Student: Which surface of the target does this nanobody cover?

Tutor: The target is a DUF1795 domain-containing protein from the Bacteroidota/Chlorobiota group. The nanobody covers a helix, its flanking loops and the neighbouring strands. All structures and binding changes here are computed predictions, not measurements.

Student: The target sequence is: MGIWNSIFGQKAPVTLSTYENKEANYSIQYPEGWKIETDEAGVLSITSDKFKGGIFISVREGLTFPDQHMEDLILQIEHLPAEWKPRILHGVEKGIRSWYISYTASDHNLTCMSIYKRKGDRLWFVSTETETGLWKNGWNDIIKKILTSFEIASA

The starting nanobody is: QVQLVESGGGLVQAGGSLRLSCAASGATSNLIVMTWFRQAPGKEREFVAAVFLVQPGTTYLPSVKGRFTISRDNAKNTVYLQMSSLKPEDTAVYYCGGIARNSRNPGDLYQYWGQGTQVTVSS

The predicted pose of the binder on its target:
């Protein structure tokens, strides 16, 4: 039984569940069975003891920066070494402006992919961290699916 | 923790100049952005200018660009707002705000605020 799976490919489907935060007006899919916690600072984490990394979500208020300077602000927030070669892309989806950043934190063996979404003076941060070996061996598609599932509820 | 203290406000005639200071003390190495805001009576707080502390840069509200200059003195942990060609519509309480490095913490993006300093521009 196991040898057939090894010969003909991996059977490693990750089932996704949905988490909804009505108070902060968002939803996101995450791997079923992962632990959802909110720390005393209000950062939501979705993690597993068997996975180095996780999904981290927070919401910030009072954002009055002009959109054209948001990349500069994101780089200050992230404070990344230039050798990690961070890349930021931006776009607009359903009237919500978004910034996407990705990089590999080589000193921690983690690949990070994050989204910043802005509506008015509110900013949603969704950060993912994945061990780089897992990222290269299929978790990139899973993480992209998770991040694509992140939605801000319409008013 | 970081404490921010503004100074330099006052009464000035239209066309005049003032220099505001925002002195930062405490754990200032964690600051990544310092920003001036203003709030006129009955109005919402308005962004005026920011200076980026990690990768240098400045940005301005369009209506003050060319009249106001934000600058920093890292040795004194102080940010300045040089205001020139002042107009009555610049009358407001001016606040400095600080963003600290902590990309995951929720809540207000500006974690530290000064007490404010009044600027009054007479016609």
């Amino acid at each position: 039984m196991g040898i057939w799976n090894s010969i003909f490919g991996q059977k490693a489907p990750v089932t996704l569940s949905t988490y909804e935060n009505k108070e902060a007006n968002y939803s996101i899919q995450y791997p079923e069975g992962w632990k959802i916690e909110t720390d005393e600072a209000g950062v939501l984490s979705i993690t597993s003891d068997k996975f180095k990394g996780g999904i981290f979500i927070s919401v910030r208020e009072g954002l009055t920066f002009p959109d054209q300077h948001m990349e500069d602000l994101i780089l200050q927030i992230e404070h990344l070494p230039a050798e990690w070669k961070p890349r930021i892309l931006h776009g607009v989806e359903k009237g919500i402006r978004s910034w996407y950043i990705s990089y590999t934190a080589s000193d921690h063996n983690l690949t990070c992919m994050s989204i910043y979404k802005r509506k008015g003076d509110r900013l949603w941060f969704v950060s993912t961290e994945t061990e780089t070996g897992l990222w290269k061996n299929g978790w990139n598609d899973i993480i992209k699916k998770i991040l694509t599932s992140f939605e801000i509820a319409s008013a | 923790q970081v404490q921010l203290v503004e100074s330099g406000g006052g009464l000035v005639q239209a066309g005049g100049s003032l220099r505001l200071s925002c002195a930062a003390s405490g754990a200032t190495s964690n600051l990544i952005v310092m920003t001036w805001f203003r709030q006129a009576p009955g109005k919402e707080r308005e962004f005026v200018a920011a200076v980026f502390l990690v990768q240098p840069g400045t940005t301005y509200l369009p209506s003050v660009k060319g009249r106001f200059t934000i600058s920093r003195d890292n040795a004194k942990n102080t940010v300045y707002l040089q205001m020139s060609s002042l107009k009555p519509e610049d009358t407001a309480v001016y606040y400095c705000g600080g963003i600290a490095r902590n990309s995951r913490n929720p809540g207000d993006l500006y974690q530290y605020w000064g007490q404010g300093t009044q600027v009054t521009v007479s016609s």

Numbering runs sequentially along each chain, without an antibody scheme. What does the binder mutation I32L do in CDR1?

Tutor: Predicted binding is weaker. I32 rests against target Q76 and I77, whereas the leucine variant cannot be placed reliably. The two side chains are equal in size, so branching may matter. The starting design remains the incumbent, the best so far, on which each new variant is built.

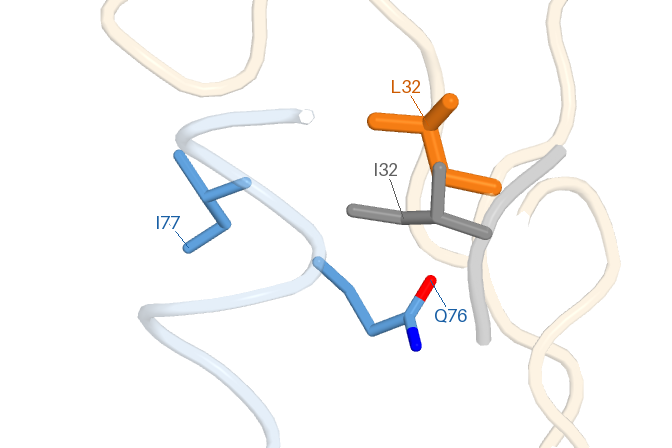
I32L beside target Q76 and I77, with the old side chain gray, the new one orange and target residues blue. Here and below, any dashes link polar atoms that lie close in one sampled model; the text goes by what most predictions agree on, which may be fewer bonds.

Student: What about F52T, in CDR2?

Tutor: It comes out behind in the prediction. The F52 ring lies against target F65, D72 and Q76. Threonine yields no dependable pose, perhaps because it is too small to span that patch.

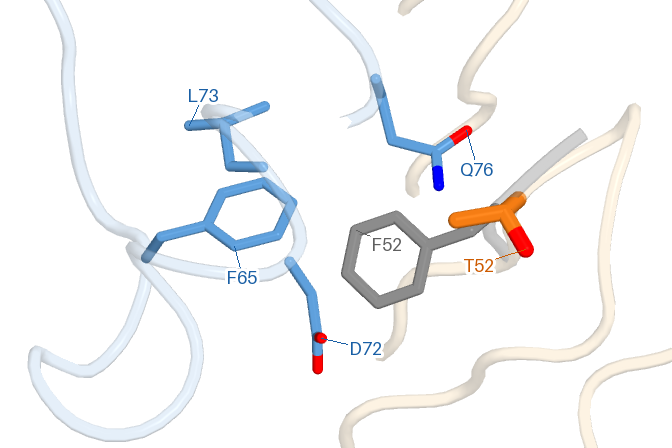
F52T, laid onto the earlier pose, with target F65, D72 and Q76.

Student: And F52L?

Tutor: Computed binding goes down, and the pose is again uncertain. Leucine is hydrophobic but has no flat ring, which suggests that greasiness alone is insufficient here.

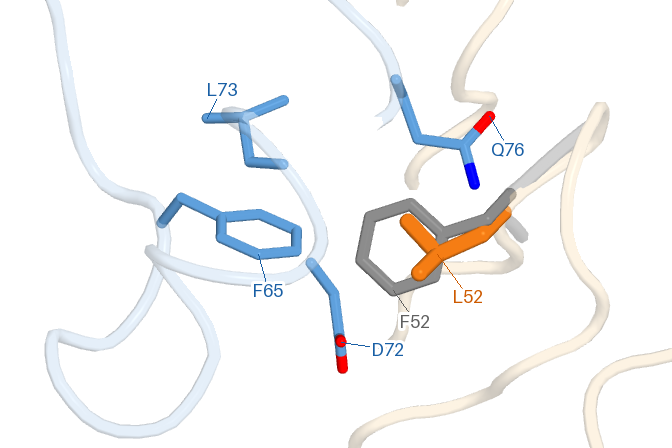
F52L near target F65, D72 and Q76.

Student: How does F52Y fare?

Tutor: Predicted binding is stronger, making this the incumbent. Tyrosine keeps the ring contacts with target F65, D72 and Q76. Elsewhere, binder V54 gains packing on Q76, while binder N102 loses a backbone hydrogen bond to target R60 and binder P106 leaves target S58. The added hydroxyl has no evident partner, so the contacts don't fully explain the gain.

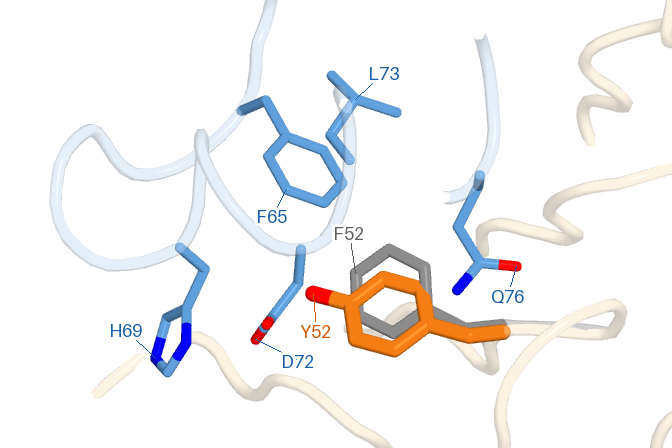
F52Y among target F65, H69, D72 and Q76.

Student: What happens with Q55G, also in CDR2?

Tutor: The predicted effect is strongly negative. Q55 makes a backbone hydrogen bond to target Q76, and the glycine variant has no trustworthy placement. Glycine could form that bond in principle, but its flexibility may unsettle the loop.

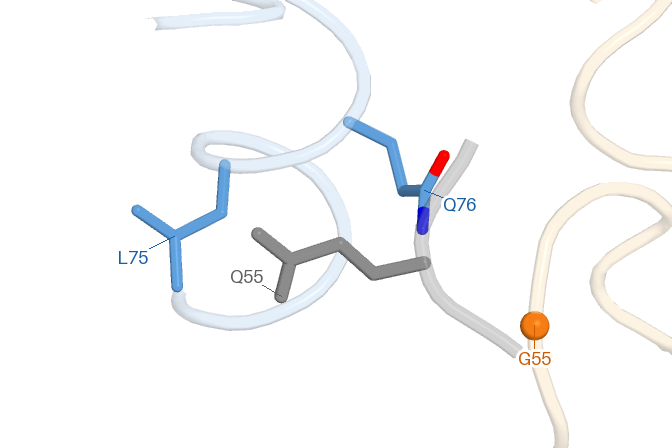
Q55G beside target L75 and Q76.

Student: Back in CDR1, what does I32V do?

Tutor: It comes out ahead in the prediction and is carried forward. Valine still touches target Q76 but no longer I77. Binder P106 regains target S58, and binder V54 loses its packing on Q76. Valine, like isoleucine and unlike leucine, branches next to the backbone, so a compact side chain of that shape may fit best.

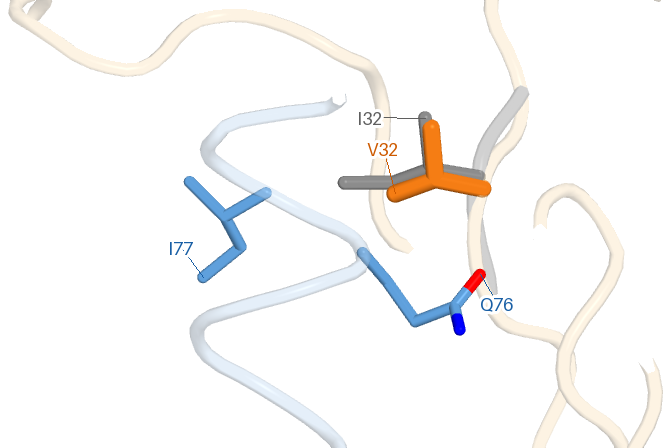
I32V next to target Q76 and I77.

Student: And T59L, in CDR2?

Tutor: Computed binding goes down. Threonine sits against target H69, while leucine reaches F65 and P66 as well. The wider contact doesn't explain the loss, though a small polar group may suit the histidine better.

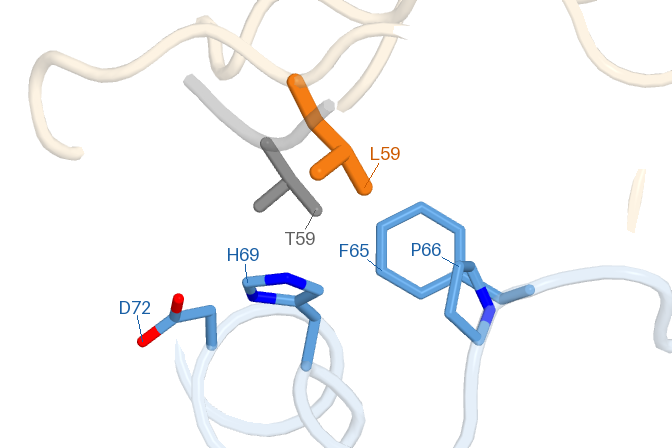
T59L with target F65, P66 and H69.

Student: What does Q55R give?

Tutor: Much weaker predicted binding. With no reliable pose, the backbone bond to target Q76 cannot be confirmed. Both tiny glycine and long, charged arginine fare badly, suggesting that glutamine contributes more than its backbone.

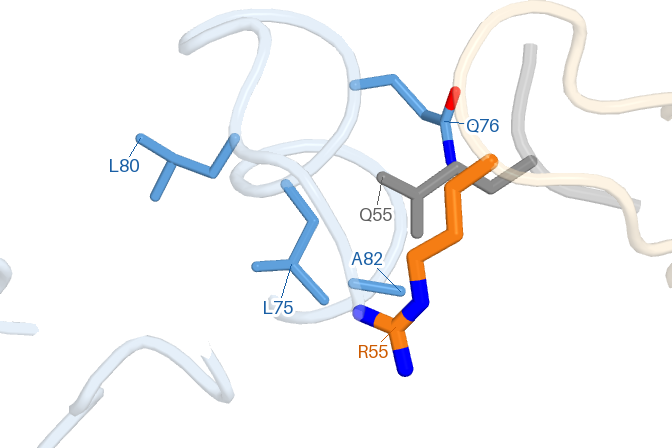
Q55R near target L75, Q76 and L80.

Student: How about Y52L?

Tutor: The predicted effect is negative. The incumbent's ring meets target F65, D72 and Q76, and replacing it with leucine once more leaves the binding arrangement uncertain.

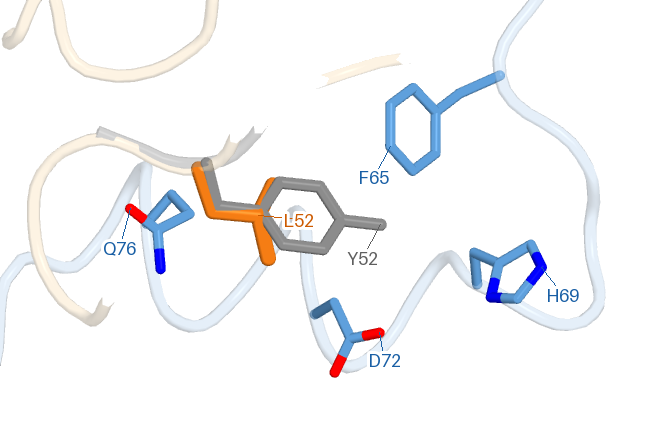
Y52L beside target F65, D72 and Q76.

Student: In CDR3, what does R101Q change?

Tutor: Computed binding is about level, so the incumbent keeps arginine. Both residues lie against target H79 and hydrogen bond to it, so the positive charge appears dispensable in this setting.

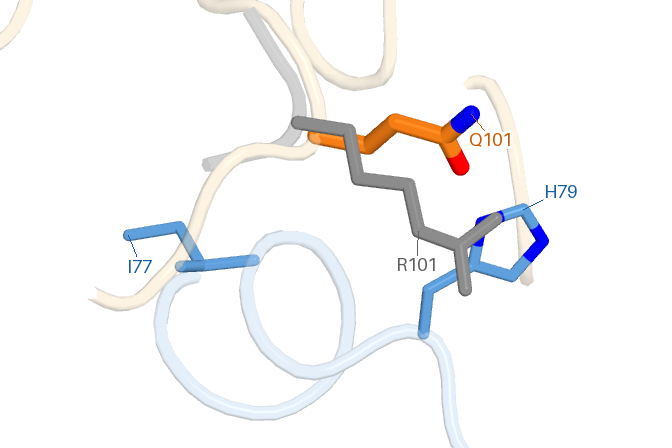
R101Q with target I77 and H79.

Student: And Y52F?

Tutor: It comes out behind in the prediction. Phenylalanine touches the same target residues, F65, D72 and Q76, and binder T59 even gains a hydrogen bond to target H69. The preference for tyrosine thus holds in both directions, without a clear explanation in the contacts.

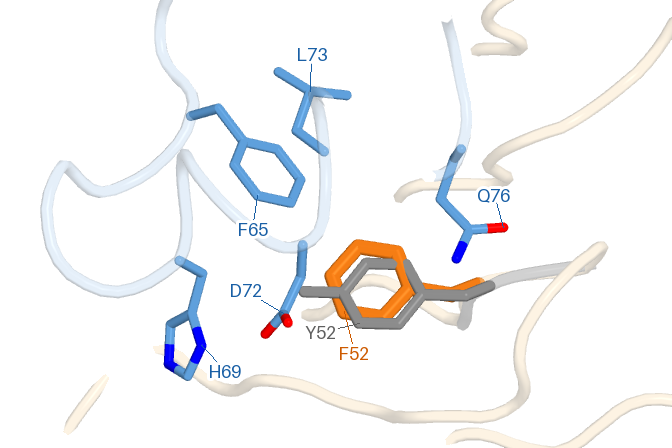
Y52F among target F65, H69, D72 and Q76.

Student: What about Y52I?

Tutor: Computed binding goes down sharply, and no convincing pose emerges. A branched aliphatic side chain probably cannot reproduce the broad face that tyrosine presents to target F65 and the helix.

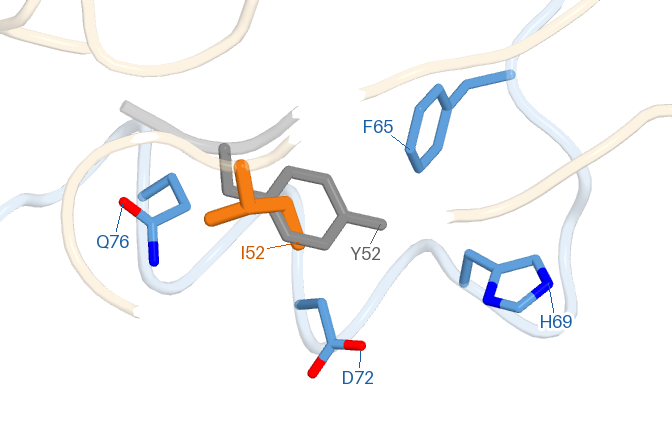
Y52I near target F65, D72 and Q76.

Student: And Y52K?

Tutor: Predicted binding is far weaker, again without a settled placement. Lysine could in principle pair with target D72, but any such attraction seems a poor substitute for the ring's packing.

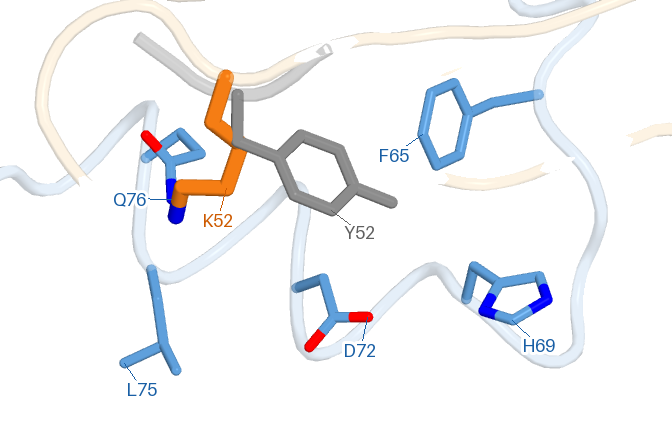
Y52K, laid onto the earlier pose, with target F65, D72 and Q76.

Student: How does T59E do?

Tutor: Its predicted effect is negative. Glutamate keeps threonine's contact with target H69 and adds a hydrogen bond, but it brings a negative charge close to target D72. Repulsion plausibly outweighs the new bond. Binder R101 also loses its packing against target H79.

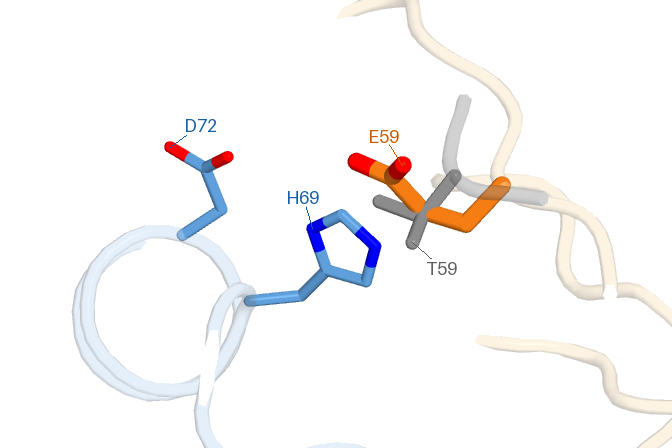
T59E beside target H69 and D72.

Student: What does L109I do in CDR3?

Tutor: Computed binding goes up, and this variant becomes the incumbent. Isoleucine retains the backbone-to-backbone hydrogen bond with target E61 and the packing on L63, and it also reaches R60. Binder I99 now meets target I77, and binder Y110 hydrogen bonds to the backbone of target T64. Moving the branch point may seat the whole loop better.

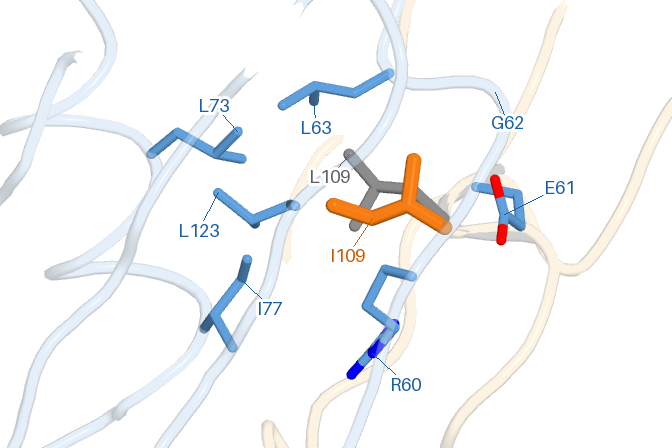
L109I among target R60, E61, L63 and I77.

Student: And N105Y, in the same loop?

Tutor: It comes out far ahead in the prediction and is kept. N105 makes a backbone hydrogen bond to target R60, whereas tyrosine lies on target V43 and F56. Covering these hydrophobic strand residues with a ring is a likely source of the gain.

The pose also shifts, so the benefit may be spread out. Binder V33 and T35 pick up target F65, and binder V54 packs against Q76 again. Meanwhile, binder F47, I99 and R104 lose their packing on target F65, I77 and V43, respectively.

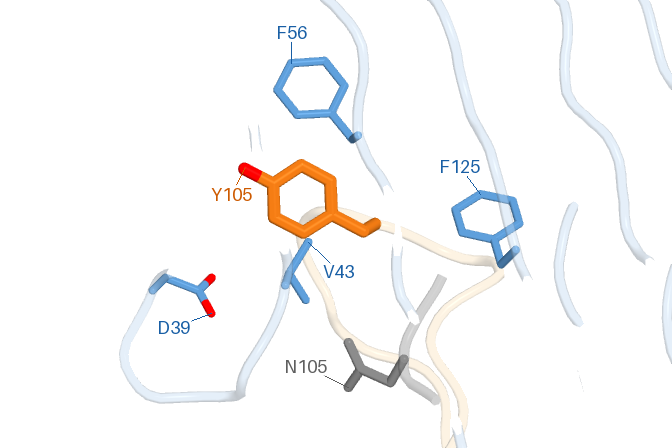
N105Y, with the old binder laid onto the new pose, near target V43 and F56.

Student: What about D108S, also in CDR3?

Tutor: Predicted binding is essentially unchanged, and aspartate stays. D108 touches target V43 and S58, hydrogen bonds to S58 and forms a salt bridge with R60. Serine hydrogen bonds to both S58 and R60. Binder I109 gains a backbone bond to R60 as binder Y110 loses its hold on that residue, so the exchanges may roughly cancel.

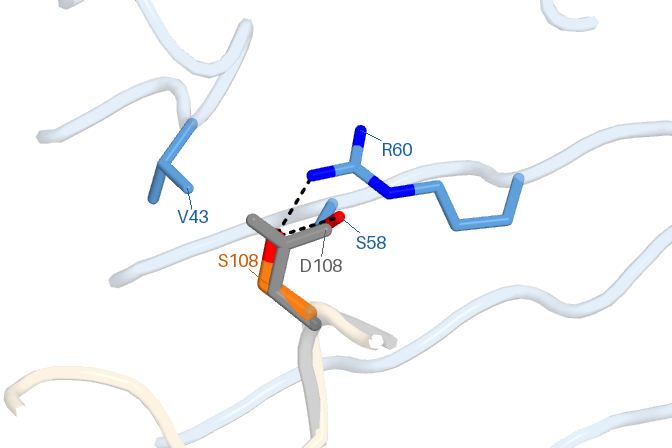
D108S with target V43, S58 and R60.

Student: And I109G?

Tutor: The predicted effect is strongly negative. In the incumbent's shifted pose, I109 nestles among target L63, I77 and L123, while glycine makes no lasting contact. Binder V33 also leaves target F65, and binder T59 and D108 lose their hydrogen bonds to target H69 and S58. Removing the side chain probably uncovers a hydrophobic patch and loosens the loop.

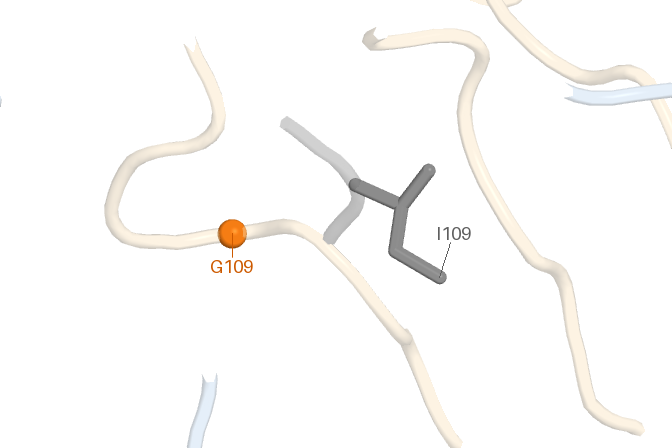
I109G, with the old binder laid onto the new pose.

Student: Which design is best overall?

Tutor: The one carrying I32V, F52Y, N105Y and L109I. Its predicted binding is far stronger than the starting design's, and its interface is modelled with confidence.

Its sequence is: QVQLVESGGGLVQAGGSLRLSCAASGATSNLVVMTWFRQAPGKEREFVAAVYLVQPGTTYLPSVKGRFTISRDNAKNTVYLQMSSLKPEDTAVYYCGGIARNSRYPGDIYQYWGQGTQVTVSS

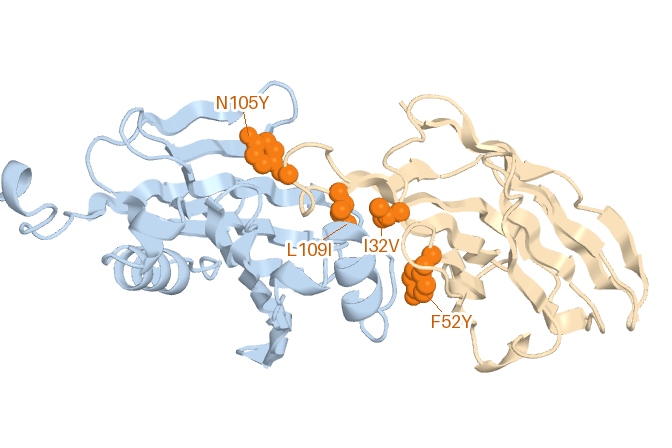
The final complex, with the target pale blue, the binder pale orange and the mutated side chains as orange spheres.

Student: So what does this target want from a binder?

Tutor: The predictions favor two aromatic anchors and an aliphatic one: binder Y52 against target F65, D72 and Q76, binder Y105 on target V43 and F56, and binder I109 among target L63, I77 and L123.

Around these, they favor compact valine at binder position 32, glutamine at 55 beside target Q76, and small, polar threonine at 59 against target H69. Binder positions 101 and 108 each tolerate a neutral replacement that still hydrogen bonds.

They disfavor losing the ring at 52, glycine at 55 or 109, arginine at 55, leucine at 32 or 59, and a negative charge at 59 close to target D72.